Engineer: The site is a mostly helical surface where aromatic and aliphatic side chains lie among glutamines and lysines. How does a nanobody cover the greasy parts without stranding the polar groups? The target is a Sel1 repeat family protein from Persicobacter, possibly just one domain of it.

Target sequence: MALQWNVYALKDQQATISKAQQAFVQQQYEDCLQLSQQALSEGDNDEAQLLEGLSYWYLGKKKSAEKSLKKAEKMGNLKACQILKSWKQ

Starting nanobody: QVQLQESGGGLVQAGGSLRLSCAASGTDGEIVRMGWYRQAPGKEREFVATIIFYDITFYADSVKGRFTISRDNAKNTVYLQMNSLKPEDTAVYYCAVLLKSGGLKDYWGQGTQVTVSS

Predicted starting complex, target first:
């Protein structure tokens, strides 16, 4: 039960992350935000954390974007690291 | 009035390369995203690549490793370097630019034809 549940939960999270990225590339930032947060409720993931941060930024929520991007950077996300480094000029 | 001028399409043999360009003019706001989409006959338009602030890029899985998006901020121009072209890449390629000027607004080019022959 627990091992099989974990396998299904991981597959569900990856499917949700894929939908979040599809929403992002389609410029559907509210959808991307909701899907990213759903994925994060299923466990830590640096891609989902990046997408949450980017979605907040395009929605005009700069403080929330920075918080999310810092979490993504801590998880080792290279794109988040690059963004945060550039914000310092 | 924002205008997008696409160029660089054409006919090329499979395995060949093309470079698309899209110059934005008349912008009254910050360009916060530029990208490329494509549409083959009888198919829906699909995402190809986008570049956002600080040159962060995203690619469709079908083009990763073969296509490279880049931009020249001084010229408000986005490029798509297309290598190892396949017949399946045949489509009209559209440039898209997202401006932030109080709200977000999309602008689209007229499209440029890319034809890849066997």
């Amino acid at each position: 039960m627990a091992l099989q549940w974990n396998v299904y939960a991981l597959k569900d999270q990856q499917a949700t992350i894929s939908k979040a990225q599809q929403a992002f590339v389609q410029q559907q930032y509210e959808d991307c935000l909701q899907l990213s947060q759903q994925a994060l409720s299923e466990g830590d993931n640096d891609e989902a954390q990046l997408l949450e941060g980017l979605s907040y930024w395009y929605l005009g929520k700069k403080k929330s974007a920075e918080k999310s991007l810092k979490k993504a950077e801590k998880m080792g996300n290279l794109k988040a690291c690059q963004i945060l480094k550039s914000w310092k000029q | 009035q924002v205008q997008l001028q696409e160029s660089g399409g054409g006919l090329v043999q499979a395995g060949g390369s093309l470079r698309l360009s899209c110059a934005a003019s008349g912008t009254d706001g910050e360009i916060v995203r530029m990208g490329w989409y494509r549409q083959a006959p009888g198919k829906e338009r699909e995402f190809v690549a986008t570049i956002i602030f600080y040159d962060i890029t995203f690619y469709a899985d079908s083009v990763k490793g073969r296509f490279t998006i880049s931009r020249d901020n001084a010229k408000n121009t986005v490029y798509l370097q297309m290598n190892s072209l396949k017949p399946e890449d045949t489509a009209v390629y559209y440039c898209a630019v997202l401006l932030k000027s109080g709200g977000l607004k999309d602008y689209w080019g007229q499209g440029t034809q890319v034809t890849v022959s066997s």

Analyst: Every structure and outcome here is a computed prediction, with no assay behind it. Numbering runs sequentially along each chain, without an antibody scheme. At the start, the binder's CDR1 meets the target around Val25, Tyr29 and Trp57, while CDR2 covers its Leu54 and Ile83 and CDR3 lies by its Gln27 and Tyr29.

Engineer: The first round is Y54W, in CDR2. How does it stack up against the starting design?

Analyst: Ahead of it in predicted binding, so it becomes the baseline. The binder's Tyr54 rests against the target's Ile83, Ser86 and Trp87, with a backbone hydrogen bond to Gln82. The tryptophan only grazes Ser86. Elsewhere, binder Phe58 gains the target's Gln21, while binder Phe53 loses the target's Tyr58. These contacts don't explain the gain.

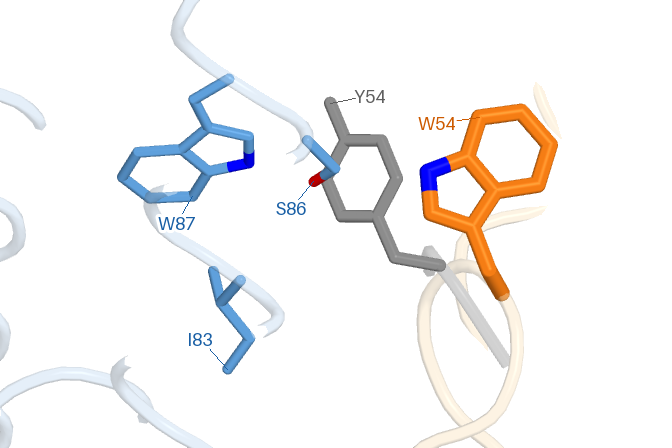
Y54W beside the target's Ile83, Ser86 and Trp87, with the old side chain gray, the new one orange and target residues blue. Throughout, dashed lines are the polar contacts of just the one model drawn; some don't hold up in repeat predictions, and the text doesn't count them.

Engineer: Does L104S, in CDR3, bind less or more avidly than the baseline?

Analyst: Less avidly, by prediction. The leucine lies against the target's Tyr58, whereas serine finds no lasting partner. It is probably too short and polar to cover that ring.

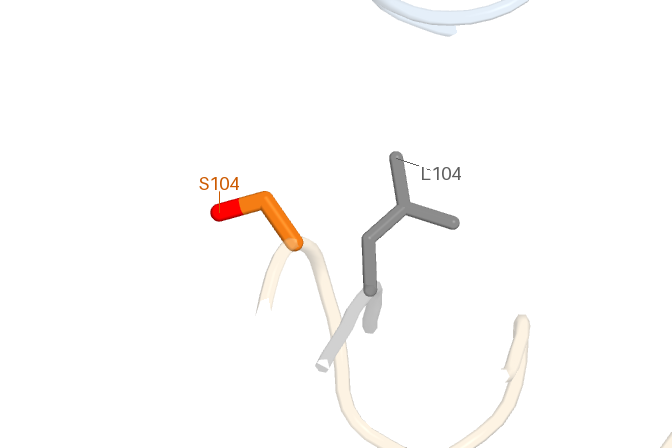
L104S, with the old binder laid onto the new pose and no target residue near enough to draw.

Engineer: Should I expect F58Y in CDR2, together with L98Q in CDR3, to leave binding intact?

Analyst: Expect an improvement, and both changes enter the baseline. The binder's ring at 58 keeps the target's Gln21 and Phe24 and trades Leu54 for Val25. Binder Leu98 touches the target's Tyr58, but Gln98 nestles against Gln27 and Tyr29 and hydrogen-bonds to both, as an amide is well suited to do. Binder Leu104 also gains the target's Tyr29. This round alone can't divide the credit.

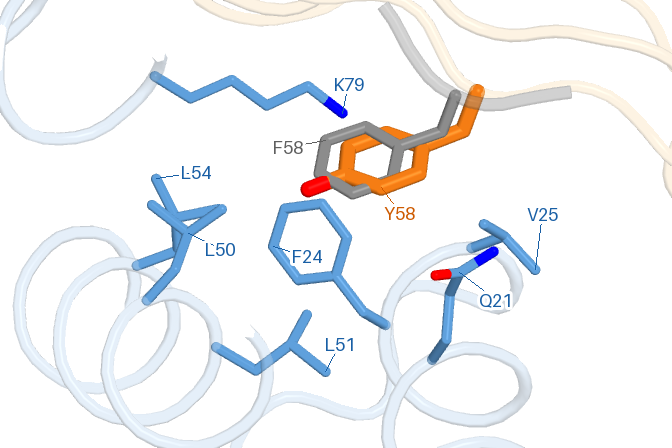
F58Y among the target's Gln21, Phe24, Val25 and Leu54.

Engineer: How does Y58V in the binder compare with that baseline?

Analyst: It is predicted to fall far behind. The tyrosine spans the target's Gln21, Phe24 and Val25, while valine just brushes Val25. Binder Tyr37 and Gln98 also lose their hydrogen bonds to the target's Gln27. Hydrophobicity without reach seems insufficient here.

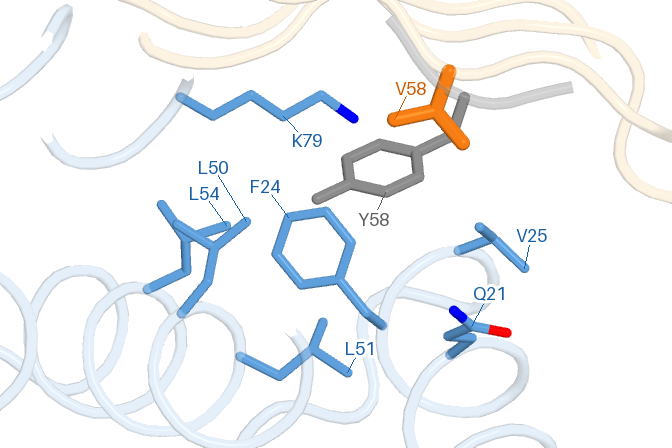
Y58V near the target's Gln21, Phe24 and Val25.

Engineer: Is binding tighter or weaker with V32L and R33G, both in CDR1?

Analyst: Much weaker, as modelled. The binder's Arg33 hydrogen-bonds to the target's Tyr29 and the backbone of Phe24 and Val25, and leans on Val25 and Gln27. Glycine keeps none of this. Leucine at 32 retains valine's contact and backbone bond with the target's Tyr58, but loses Trp57. I suspect the missing arginine, though the changes come together.

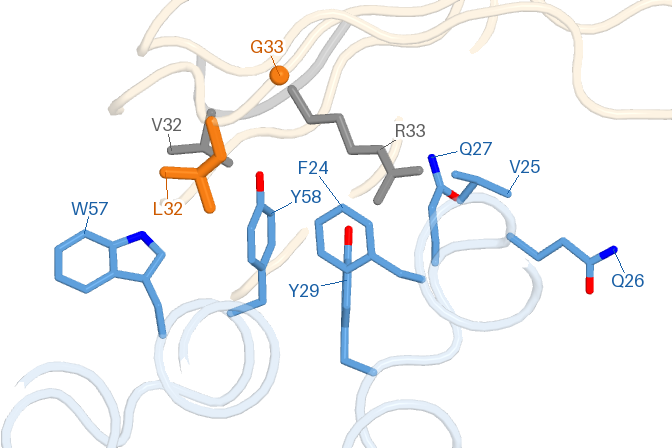
R33G and V32L by the target's Phe24, Val25, Tyr29, Trp57 and Tyr58.

Engineer: Would L104Y leave binding as it is, or alter it?

Analyst: The prediction is a large turn for the worse. Binder Leu104 now touches the target's Tyr29 and Tyr58. Tyrosine keeps Tyr58 and adds a hydrogen bond to the backbone of Trp57, but gives up Tyr29. Taken with serine, this suggests that a medium-sized aliphatic side chain fits best against those rings.

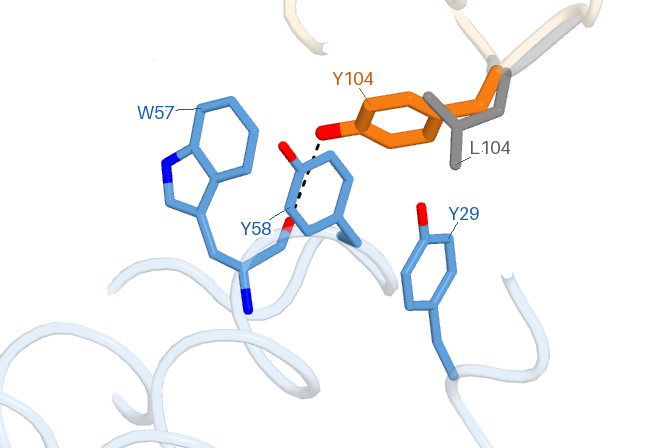
L104Y with the target's Tyr29, Trp57 and Tyr58.

Engineer: Where do R33I in CDR1 and D106R in CDR3 leave the design?

Analyst: Far behind the baseline in predicted binding, with no reliable placement on the target. Binder Asp106 has only a marginal contact with the target's Gln27, while isoleucine cannot supply the side-chain hydrogen bonds of Arg33. That loss is a plausible cause, but the added charge at 106 could matter too.

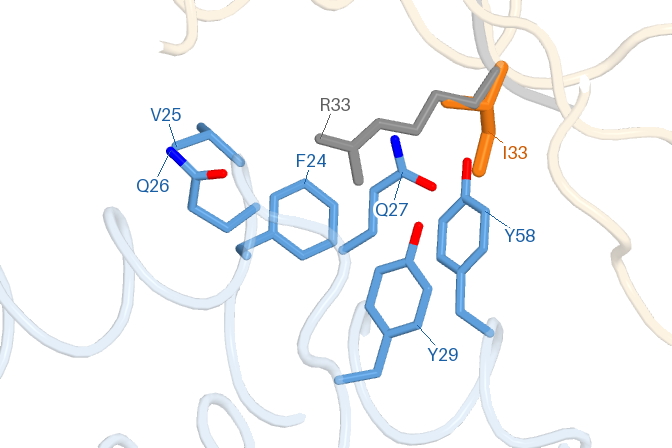
R33I laid onto the earlier design's pose, near the target's Phe24, Val25 and Tyr29.

Engineer: Does V32T bind less or more avidly?

Analyst: Less avidly, the predictions say. Threonine has valine's shape, with a hydroxyl replacing a methyl. It keeps the target's Trp57 and the backbone bond to Tyr58, but no longer nestles against Tyr58. Binder Phe53 also loses the target's Trp57. This aromatic patch seems to prefer a nonpolar neighbour.

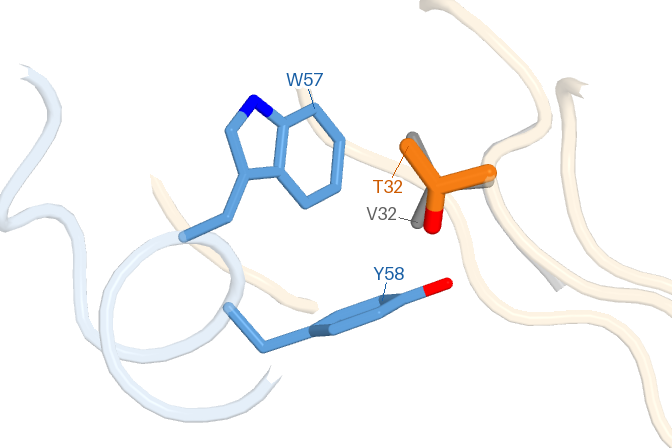
V32T beside the target's Trp57 and Tyr58.

Engineer: Should I expect Y58E in the binder to affect binding?

Analyst: Yes, expect it to get much worse. Glutamate forms a salt bridge with the target's Lys79 but abandons Gln21, Phe24 and Val25. Binder Ile52 loses the target's Phe24, and binder Tyr37 and Gln98 lose their bonds to Gln27. The ion pair apparently cannot repay the loss of the ring.

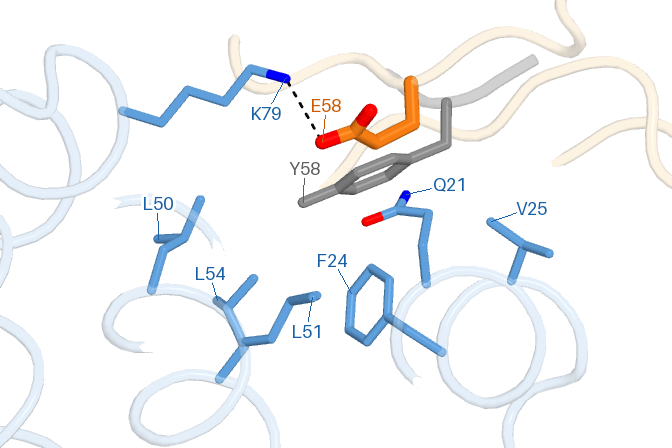
Y58E among the target's Gln21, Phe24, Val25 and Lys79.

Engineer: How does Y58F, restoring the binder's original residue, stack up?

Analyst: Roughly level in predicted binding, and the baseline keeps tyrosine. Phenylalanine covers the same Gln21, Phe24 and Val25 on the target, so the hydroxyl looks dispensable. Since this variant still carries Gln98, it also points to L98Q as the source of the earlier pair's gain.

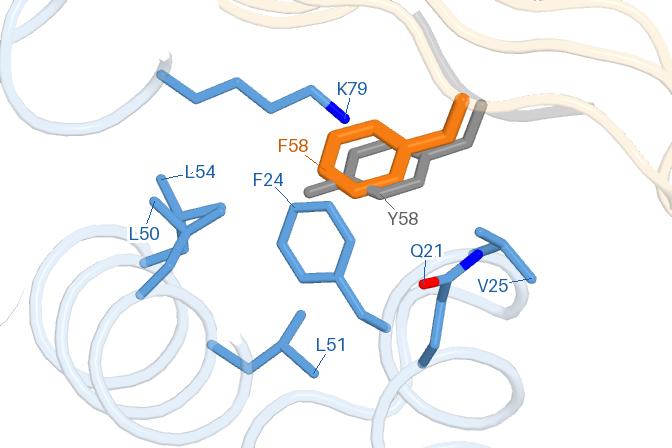
Y58F against the target's Gln21, Phe24 and Val25.

Engineer: Does W54G make for a less or more avid binder?

Analyst: A more avid one, by prediction, and it becomes the baseline. Going into this round, binder Trp54 lies against the target's Leu54, Trp57 and Ile83, with a backbone bond to Gln82. Glycine keeps only that bond, but neighbouring binder Phe53 gains the target's Tyr58 and Trp87. Perhaps the extra room or backbone freedom lets Phe53 settle in. Both tryptophan and glycine improve on what precedes them, so size alone is no guide.

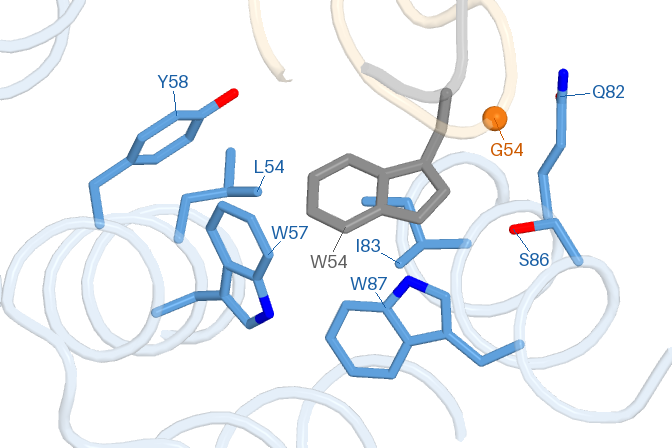
W54G with the target's Leu54, Trp57, Gln82, Ile83 and Trp87.

Engineer: Would R33A on its own leave binding intact?

Analyst: No, it is predicted to weaken binding greatly. The binder's arginine bonds to the target's Tyr29 and the backbone of Phe24 and Val25, and now flanks Val25 and Tyr58. Alanine holds no stable contact. Binder Val32 and Gly54 lose their backbone bonds as well, and new contacts from CDR3 don't compensate. This single change isolates Arg33, which appears to anchor the wider interface.

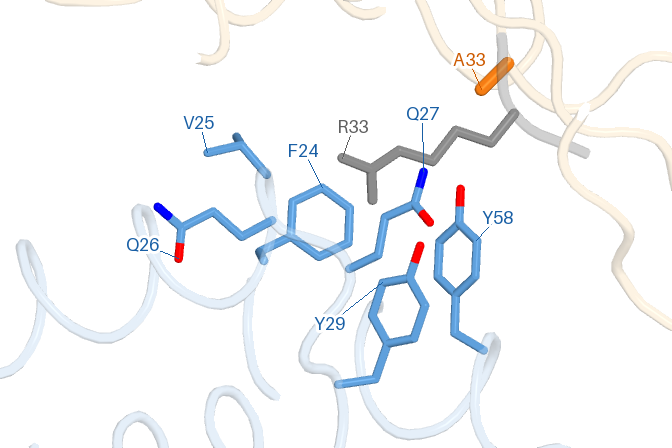
R33A near the target's Phe24, Val25, Tyr29 and Tyr58.

Engineer: How do I56L in CDR2 and Q98E in CDR3 fare against the baseline?

Analyst: They trail it badly in the predictions. Leucine keeps isoleucine's contacts with the target's Lys79 and Ile83 but loses Gln82. Glutamate stays against the target's Gln27 and Tyr29, yet hydrogen-bonds only to Tyr29. Replacing the amide removes a donor and adds a charge, which may be costly, but neither change is tested alone.

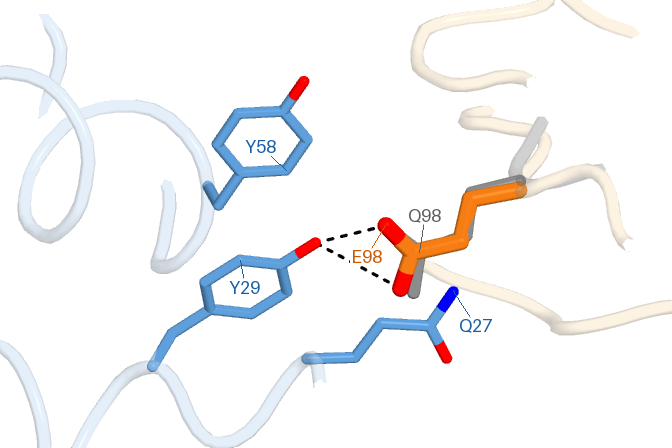
Q98E beside the target's Gln27, Tyr29 and Tyr58.

Engineer: Is binding stronger or weaker with R33D and I56R?

Analyst: Far weaker, as computed, and no dependable pose emerges. Aspartate cannot donate to the target's backbone carbonyls as arginine can. Arginine at 56 brings a positive charge to where isoleucine meets the target's Lys79, Gln82 and Ile83. Either could hurt, although the alanine result suggests that losing binder Arg33 is enough.

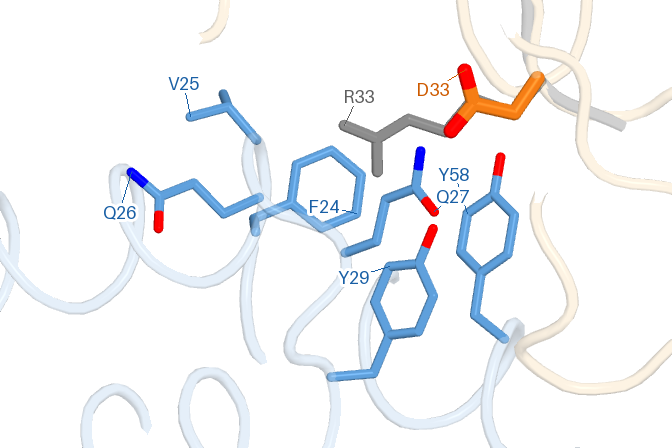
R33D laid onto the earlier design's pose, by the target's Phe24, Val25 and Tyr29.

Engineer: Should I expect Y58N in the binder to preserve binding or shift it?

Analyst: Expect a steep decline, with the binder's placement left uncertain. There are no new contacts to interpret, but small, polar asparagine presumably cannot cover the target's Gln21, Phe24 and Val25. Of the residues tried here, only the aromatic ones hold up.

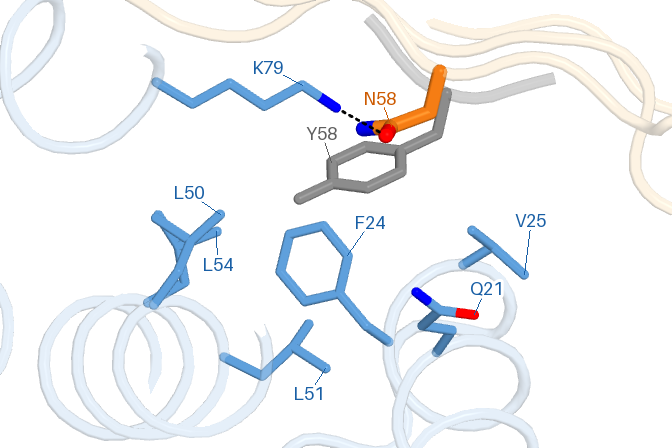
Y58N near the target's Gln21, Phe24 and Val25.

Engineer: How does V32R in CDR1, with I52V in CDR2, stack up?

Analyst: Far behind in predicted binding, again without a trustworthy pose. Arginine puts a long, charged side chain where valine meets the target's Trp57 and Tyr58. Valine at 52 shortens a side chain that reaches the target's Phe24 and Leu54. Both could disturb nonpolar packing, and their effects can't be separated.

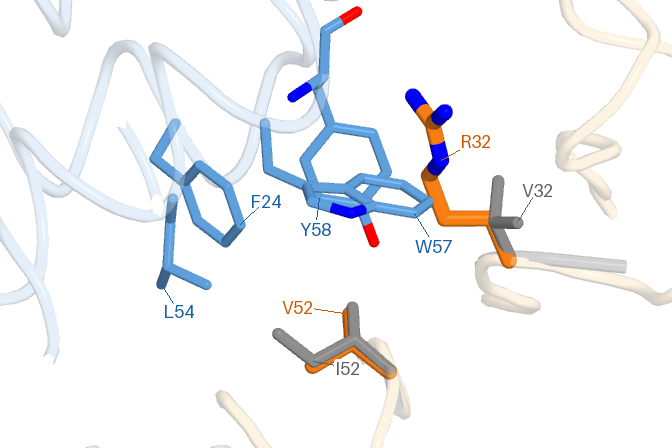
V32R and I52V laid onto the earlier design's pose, with the target's Phe24, Leu54, Trp57 and Tyr58.

Engineer: Which design comes out best overall?

Analyst: The one carrying Y54G, F58Y and L98Q relative to the start. It is predicted to bind far better than the starting nanobody, and its interface is modelled with confidence.

Final sequence: QVQLQESGGGLVQAGGSLRLSCAASGTDGEIVRMGWYRQAPGKEREFVATIIFGDITYYADSVKGRFTISRDNAKNTVYLQMNSLKPEDTAVYYCAVQLKSGGLKDYWGQGTQVTVSS

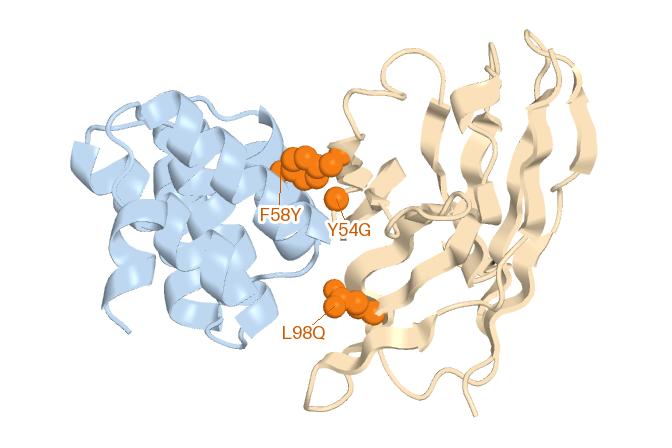
The whole final complex, with the target pale blue, the binder pale orange and side chains that differ from the start as orange spheres.

Engineer: What does this target want from a binder?

Analyst: The predictions favor arginine at binder position 33, bonding to the target's Tyr29 and the backbone of Phe24 and Val25, and tyrosine or phenylalanine at 58, covering the target's Gln21, Phe24 and Val25. They favor glutamine at 98 for the target's Gln27 and Tyr29, valine at 32 and leucine at 104 against its aromatic rings, and glycine at 54 beside a well-seated Phe53. Binder Ile52 and Ile56 add nonpolar contact, though they are changed only in pairs, and Phe53 and the framework's Tyr37 and Phe47 make contact but go untested.

They argue against replacing binder Arg33, putting a small or charged residue at 58, making 32 polar, or swapping Leu104 for serine or tyrosine. A new hydrogen bond or salt bridge is no bargain in these models when it costs close packing against the target's rings.